Scientist: The target is a bacterial stress-response A/B barrel domain-containing protein: MKTLKKIFFIATLFAFVSCNNTKPAGYYHVLLLEYDVNTPQTEMINDILHFKDISDVLDVAIGKIESNERNTITNFGYSIVLTFKDKQGLDNYLKHPYHIKTYNKYKPLIKAMYTADFEPLKMN

The starting binder is this nanobody, numbered sequentially rather than by an antibody scheme: QVQLVETGGGLVQAGGSLRLSCAASGSVSSVERMGWFRQAPGKEREFVATIDKDGDSTYYADSVKGRFTISRDNGKNMVYLQMHSLKPEDTAIYYCAALSRRERDPNRFNGYWGQGTQVTVSS

Computed backbone of the complex, before any changes:
């Protein structure tokens, strides 16, 4: 469930407004990134967060990977999670000019990038 | 190992032009993407321009688009940044950067930087 608090404030007046429900995420695009220490990190993070301005993108999260006893992927600096309605939404995002520009801007600094794309499984 | 050396920096008046050069040496056959970055005092290093190994794809920061041109001479292992219509805001140390592919892990790269060249644009 994405950030109900932000939508809850707008929609609380008349519980009526089902059209303010967040669209359920039907497809996930997960990335692990290692990039050069000289990367302009504040600028890069802000550029990535603006992926949520692309209409097919339901949500964007980026975080510094925590060091703890459960983490076995300590060589990466950041993880990114993007969500979409379906796989077509991911495909549209990948072709979007803003995504292409951002990727090519930072590609010279990306030392490693691993991705996992999936549709959530349903239990019966 | 890849070494990168920038040249062509200097002092120039606003509206002027400079051409920066980046010479790559060492294990250059594995270099896939090169770019220019800059850092003004007290600021993070910022993206300026990038070019693919084949020279076909170039990208620019919005602040330099239309004024700067990145190009590549693979026969000489050189990357250039032609700068026109320079502004005082372009004053920075300019760094050449490169990524080379690791043979044993195609999804990982080694990153290399030059020592930088100072560009100063006076009003």
């Amino acid at each position: 469930m994405k950030t109900l608090k932000k939508i809850f404030f707008i929609a609380t007046l008349f519980a009526f407004v089902s059209c303010n429900n967040t669209k359920p995420a039907g497809y996930y695009h997960v990335l692990l990134l290692e990039y050069d220490v000289n990367t302009p990190q504040t600028e890069m993070i802000n550029d990535i967060l603006h992926f949520k301005d692309i209409s097919d993108v339901l949500d964007v999260a980026i975080g510094k990977i925590e060091s703890n006893e459960r983490n076995t992927i300590t060589n990466f600096g950041y993880s990114i999670v993007l969500t979409f309605k379906d796989k077509q939404g991911l495909d549209n995002y990948l072709k979007h000019p803003y995504h292409i520009k951002t990727y090519n801007k930072y590609k010279p600094l990306i030392k490693a990038m691993y991705t996992a794309d999936f549709e959530p499984l349903k239990m019966n | 190992q890849v070494q990168l050396v920038e040249t062509g920096g200097g002092l120039v008046q606003a509206g002027g032009s400079l051409r920066l050069s980046c010479a790559a040496s060492g294990s250059v056959s594995s270099v896939e993407r090169m770019g220019w970055f800059r850092q003004a005092p007290g600021k993070e290093r910022e993206f300026v321009a990038t070019i693919d190994k084949d020279g076909d794809s170039t990208y620019y920061a919005d602040s330099v688009k239309g004024r700067f041109t990145i190009s590549r001479d693979n026969g000489k292992n050189m990357v250039y940044l032609q700068m026109h219509s320079l502004k005082p805001e372009d004053t920075a140390i300019y760094y050449c950067a490169a990524l080379s592919r690791r043979e044993r892990d195609p999804n990982r790269f080694n990153g290399y930087w030059g020592q930088g060249t100072q560009v100063t644009v006076s009003s």

Colleague: All the structures and binding effects here are computed predictions, not measurements.

Scientist: Is the interaction with the target likely to be reinforced by Phe109→Val in the binder's CDR3?

Colleague: No, likely undermined. Neither version has a reliable placement on the target, so contacts can't explain why. The starting sequence remains the template, the best design so far, on which the next swap is made.

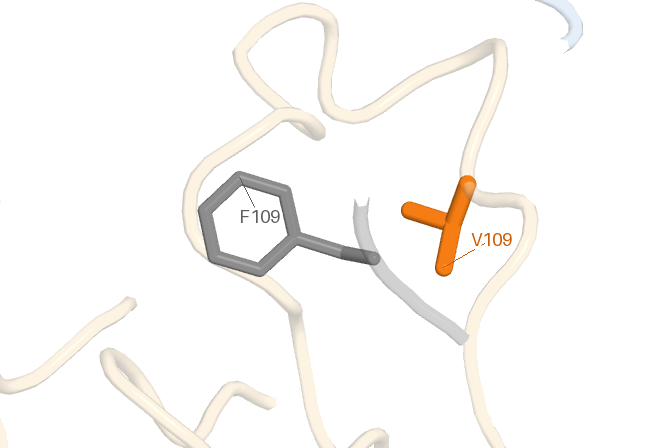
Phe109→Val, with the old binder overlaid on the new pose, shows the old side chain in gray and the new in orange, with no target residue (otherwise blue) near enough to draw. Dashes in these pictures mark polar contacts in a single prediction; the text counts only contacts that most of the models share.

Scientist: What is the expected outcome of Leu99→Arg, also in CDR3?

Colleague: Binding is likely impaired relative to the template, so leucine stays. The swap puts a long, positive side chain in place of a hydrophobic one, and the binder still has no clear position.

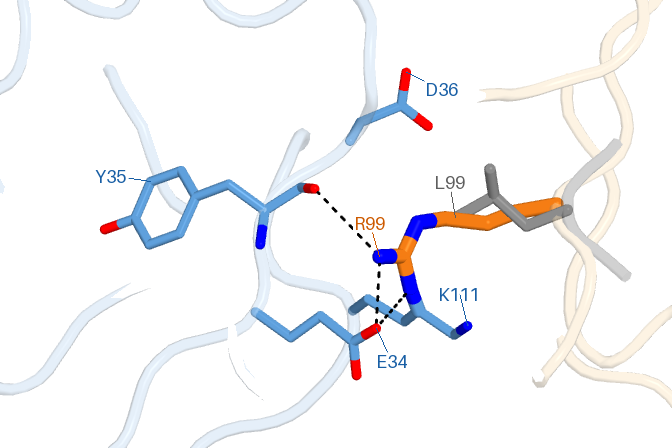
Leu99→Arg, with the old binder overlaid on the new pose, near target Glu34, Tyr35, Asp36 and Lys111.

Scientist: Does Leu99→Gln make this a weaker binder?

Colleague: Not weaker; it is predicted to be stronger, in fact. A defined pose appears, with binder Gln99 hydrogen bonding to the backbone of target Lys107 and Ile110 and resting against target Pro108. Its neutral amide may suit that backbone in a way that nonpolar leucine and longer, charged arginine do not. This design becomes the template.

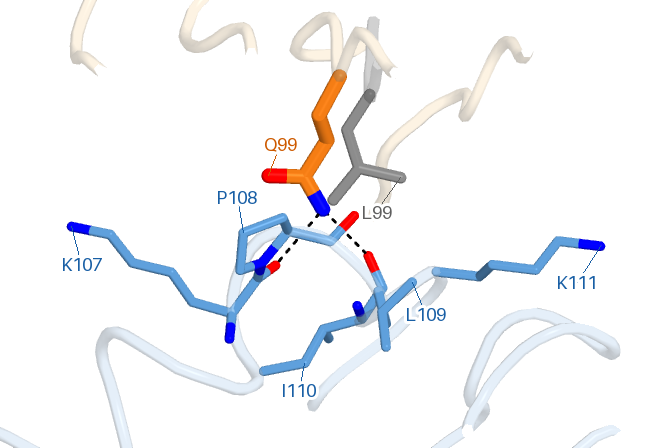
Leu99→Gln beside the target stretch from Lys107 to Lys111.

Scientist: Is Thr50→Arg in CDR2 likely to reinforce the interaction?

Colleague: No, it likely undermines it badly. Binder Thr50 sits against target Pro108, and with arginine the pose becomes uncertain. The larger side chain may not fit, or its charge may be unwelcome near the target's lysines.

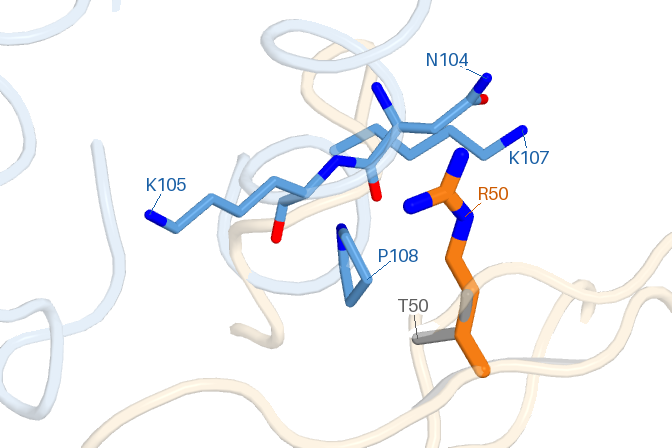
Thr50→Arg, overlaid on the earlier pose, with target Asn104, Lys105, Lys107 and Pro108.

Scientist: How should Tyr59→His in CDR2 compare with the template?

Colleague: Binding is likely much impaired. Binder Tyr59 lies against Asn104 in a target helix, whereas the histidine design has no dependable placement. The smaller ring may not cover the same surface.

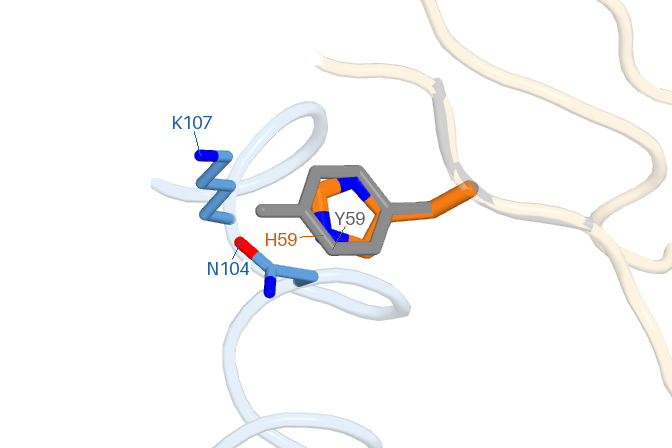
Tyr59→His, overlaid on the earlier pose, with target Asn104 and Lys107.

Scientist: I wonder whether Asn107→Val in CDR3 makes a weaker binder.

Colleague: Yes, a far weaker one in the prediction. Binder Asn107 touches target Tyr114, and its backbone hydrogen bonds to that of target Met113. With valine, no clear pose remains. Valine has the same backbone groups, so its branched side chain may disturb the loop's shape.

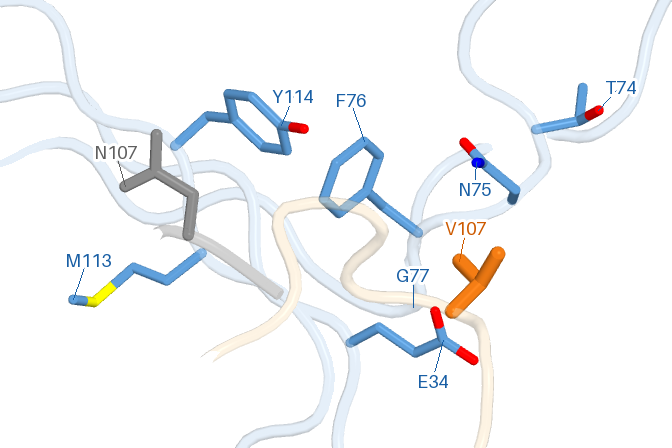
Asn107→Val, overlaid on the earlier pose, near target Asn75, Phe76, Met113 and Tyr114.

Scientist: Is the interaction likely to be reinforced by the neighbouring swap, Arg108→Val?

Colleague: No, likely severely undermined. Binder Arg108 leans on Ala112 in a target strand, and the valine design cannot be placed reliably. The loss of reach, charge or both could be responsible.

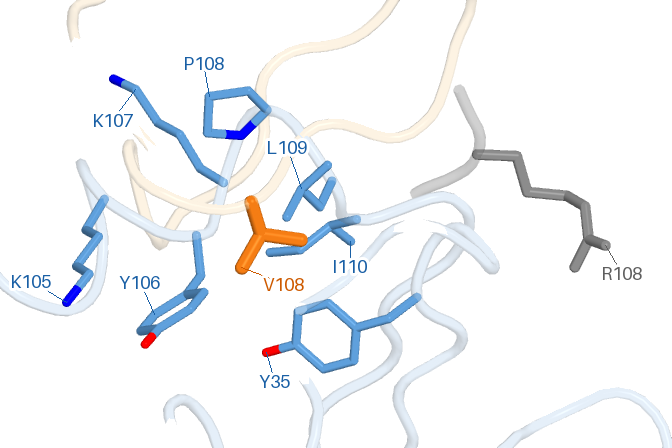
Arg108→Val, overlaid on the earlier pose, with target Tyr35 and Lys105 through Ile110.

Scientist: What is expected of Phe109→Val now that the template carries Gln99?

Colleague: Binding is likely improved. Binder Val109 keeps phenylalanine's backbone hydrogen bond to the backbone of target Lys111 and also nestles against that residue. Elsewhere, binder Phe47 gains contact with target Pro108. The same swap hurt the starting design, so its benefit seems to depend on Gln99. Val109 joins the template.

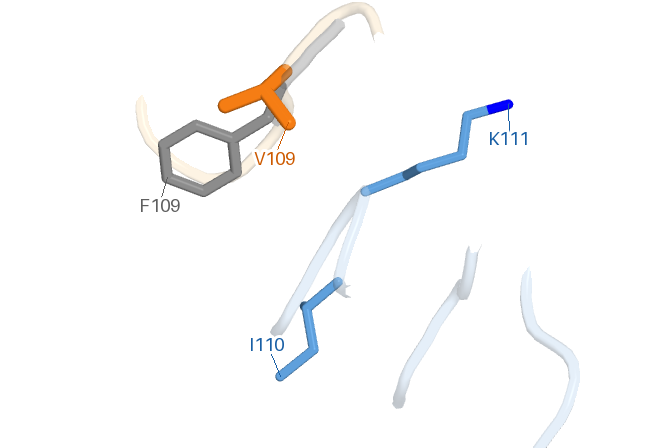
Phe109→Val beside target Ile110 and Lys111.

Scientist: Does Asn107→Tyr weaken this new template?

Colleague: Yes, predicted binding is much weaker. Asparagine's backbone bond to target Met113 and its contact with target Tyr114 give way to an uncertain pose. An aromatic ring may be hard to accommodate in this part of CDR3.

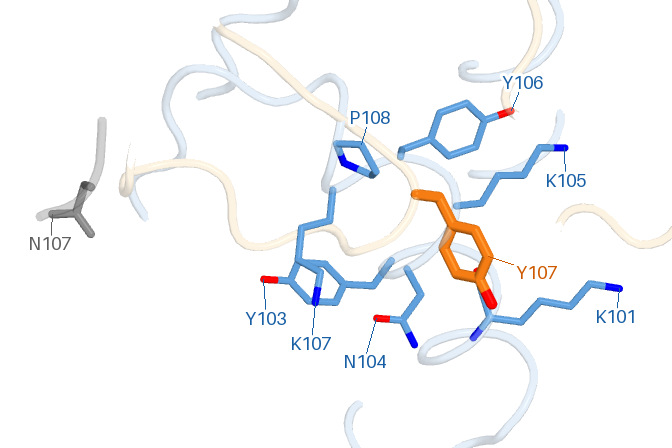
Asn107→Tyr, overlaid on the earlier pose, with target Lys101 and Tyr103 through Pro108.

Scientist: Back in CDR2, is Tyr59→Thr likely to reinforce the interaction?

Colleague: No, it likely undermines it greatly. Tyrosine contacts target Asn104, while threonine leaves the binder without a settled position. Together with the histidine result, this suggests that neither a hydroxyl nor a smaller ring replaces tyrosine's size and reach.

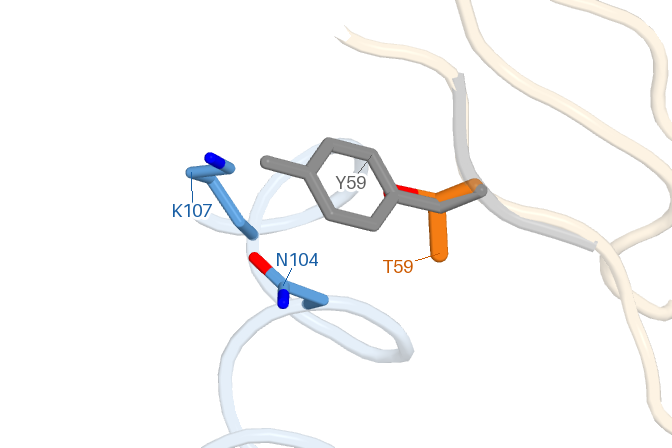
Tyr59→Thr, overlaid on the earlier pose, with target Asn104 and Lys107.

Scientist: What is the expected outcome of Asn107→His in CDR3?

Colleague: Binding is likely heavily impaired. The template's contacts with target Met113 and Tyr114 are again replaced by an unreliable placement. Histidine can hydrogen bond, so polarity alone seems insufficient, and asparagine's compact shape may matter.

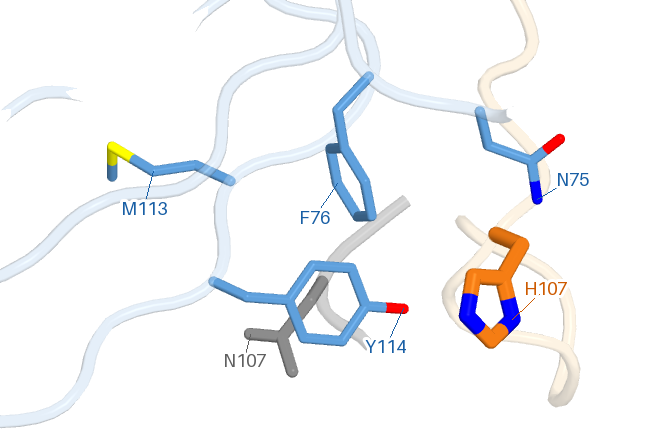
Asn107→His, overlaid on the earlier pose, with target Asn75, Phe76, Met113 and Tyr114.

Scientist: Can you tell me whether Gly111→Ile in CDR3 makes a weaker binder?

Colleague: Not weaker; it is predicted to be far stronger. Glycine makes no consistent target contact, whereas binder Ile111 fits against target Asp36, Leu109 and Lys111. It plausibly fills a vacant space, burying the leucine and the carbon portions of the charged residues. That apparently outweighs losses at target Pro108, which no longer touches binder Phe47 or Gln99 and loses a backbone hydrogen bond with the latter. Ile111 is carried into the template.

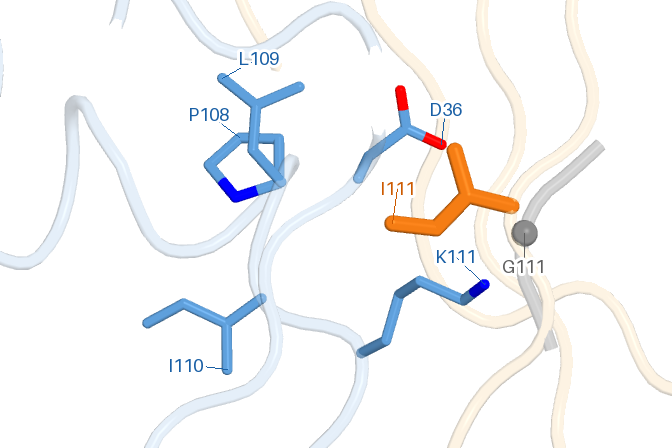
Gly111→Ile among target Asp36 and Pro108 through Lys111.

Scientist: Is the interaction likely to be reinforced by going back, with Val109→Phe?

Colleague: No, likely left as is. Phenylalanine keeps the backbone bond and packing with target Lys111 and adds target Ile110. Binder Gln99 regains target Pro108, binder Asn107 bonds to the backbone of target Met113, and binder Arg108 touches target Tyr114. However, Arg108 loses a salt bridge to target Glu34, and binder Ile111 loses contact with target Lys111. These changes seem to cancel, and the template keeps valine.

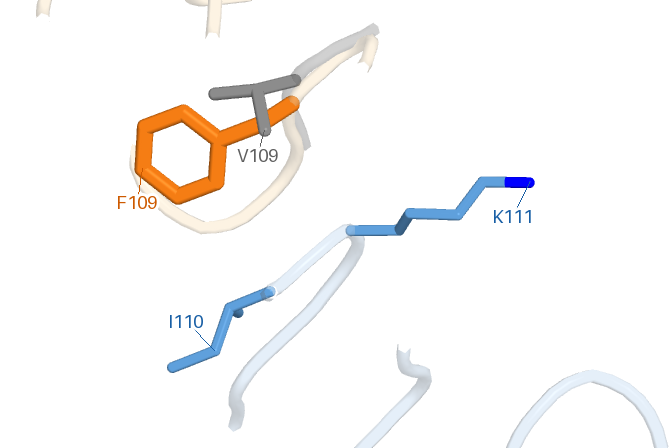
Val109→Phe beside target Ile110 and Lys111.

Scientist: How is Arg33→Phe in CDR1 expected to fare against the template?

Colleague: Binding is likely much impaired. Binder Arg33 lies against target Lys107 and Pro108, despite sharing the lysine's positive charge. Phenylalanine removes that repulsion but touches only the lysine, and binder Gln99 loses its hydrogen bond to the backbone of target Ile110. The lost contacts may matter more than the relief of charge.

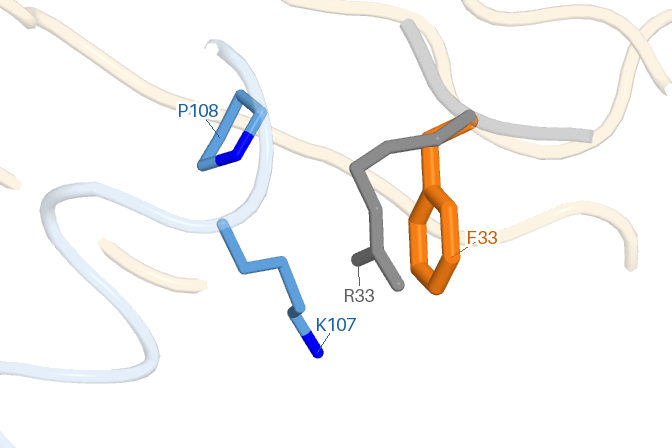
Arg33→Phe beside target Lys107 and Pro108.

Scientist: Does Arg33→Tyr make a weaker binder?

Colleague: Yes, it is modelled as far weaker. Tyrosine also keeps target Lys107 and loses target Pro108, this time without the loss at binder Gln99. The shared problem may be that a rigid ring cannot follow the surface as arginine's flexible chain does. Arg33 stays.

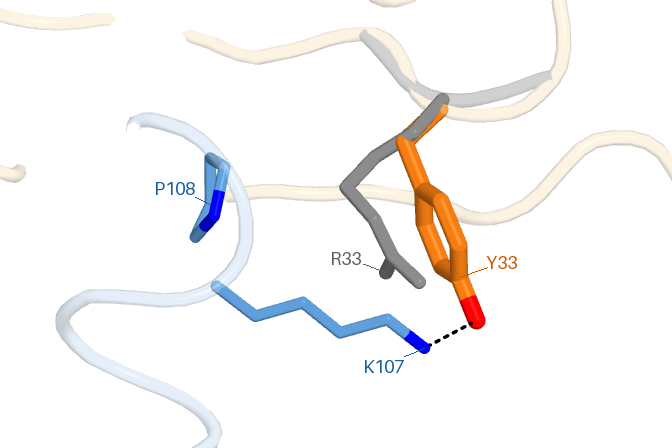
Arg33→Tyr beside target Lys107 and Pro108.

Scientist: Is Asn107→Arg in CDR3 likely to reinforce the interaction?

Colleague: No, it likely undermines it. In this template asparagine rests on target Tyr114, whereas arginine only grazes target Lys111. Binder Phe47 gains contact with target Pro108, binder Gln99 bonds to that proline's backbone, and binder Tyr59 reaches target Lys101. These gains apparently fail to make up for asparagine's local fit.

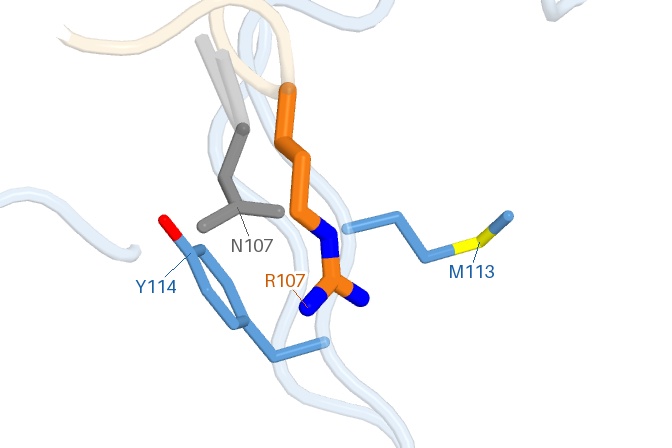
Asn107→Arg with target Met113 and Tyr114.

Scientist: What is the expected outcome of Val109→Trp in the same loop?

Colleague: Binding is likely comparable to the template's. Tryptophan retains the backbone bond and packing with target Lys111 and spreads onto target Ile110 and Ala112. Binder Gln99 gains contact with target Pro108, and binder Asn107 gains the backbone bond to target Met113. As with phenylalanine, though, binder Arg108 loses its salt bridge to target Glu34, which may offset the added surface. Valine stays.

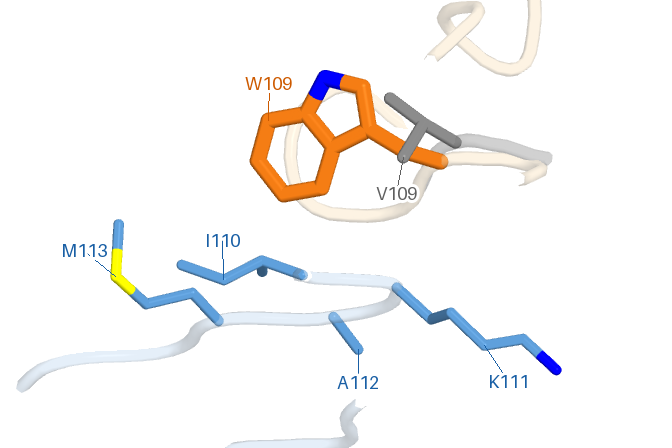
Val109→Trp beside target Ile110, Lys111, Ala112 and Met113.

Scientist: Which design comes out best overall?

Colleague: The one combining Leu99→Gln, Phe109→Val and Gly111→Ile. It is predicted to bind far better than the start, with moderate confidence in its modelled interface: QVQLVETGGGLVQAGGSLRLSCAASGSVSSVERMGWFRQAPGKEREFVATIDKDGDSTYYADSVKGRFTISRDNGKNMVYLQMHSLKPEDTAIYYCAAQSRRERDPNRVNIYWGQGTQVTVSS

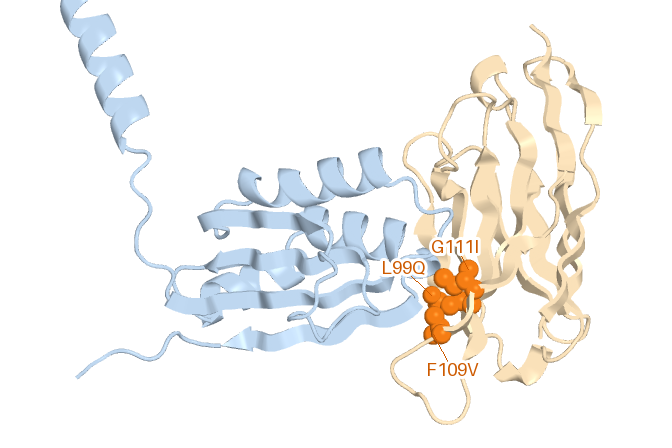
The whole final complex, with the target pale blue, the binder pale orange, and binder Gln99, Val109 and Ile111 side chains as orange spheres.

Scientist: So what does this target want from a binder?

Colleague: The predictions favor a CDR3 that follows the target from Lys107 to Tyr114. That means glutamine at binder position 99 to hydrogen bond with the target backbone, and a hydrophobic side chain such as isoleucine at 111 to cover target Leu109 and its surroundings. Binder position 109 pairs through its backbone, and valine, phenylalanine and tryptophan fare similarly once Gln99 and Ile111 are present.

They also favor keeping the binder's compact Asn107 against target Tyr114, its long, positive Arg108 near target Glu34, its Tyr59 on target Asn104, and its small Thr50 and flexible Arg33 against target Pro108.

The framework makes contacts too, though no swap tests them. Binder Phe37 and Trp113 meet target Leu109, binder Glu44 and Arg45 lie along the target's Asn38 to Gln41 stretch, binder Phe47 touches target Lys105, and binder Asp62 forms a salt bridge with target Lys101.

On the binder, the predictions argue against arginine at 50 or 99, smaller residues at 59, valine at 108, and branched or bulkier replacements at 107. They also disfavor phenylalanine or tyrosine at 33, where removing an apparent charge conflict costs packing and predicted binding.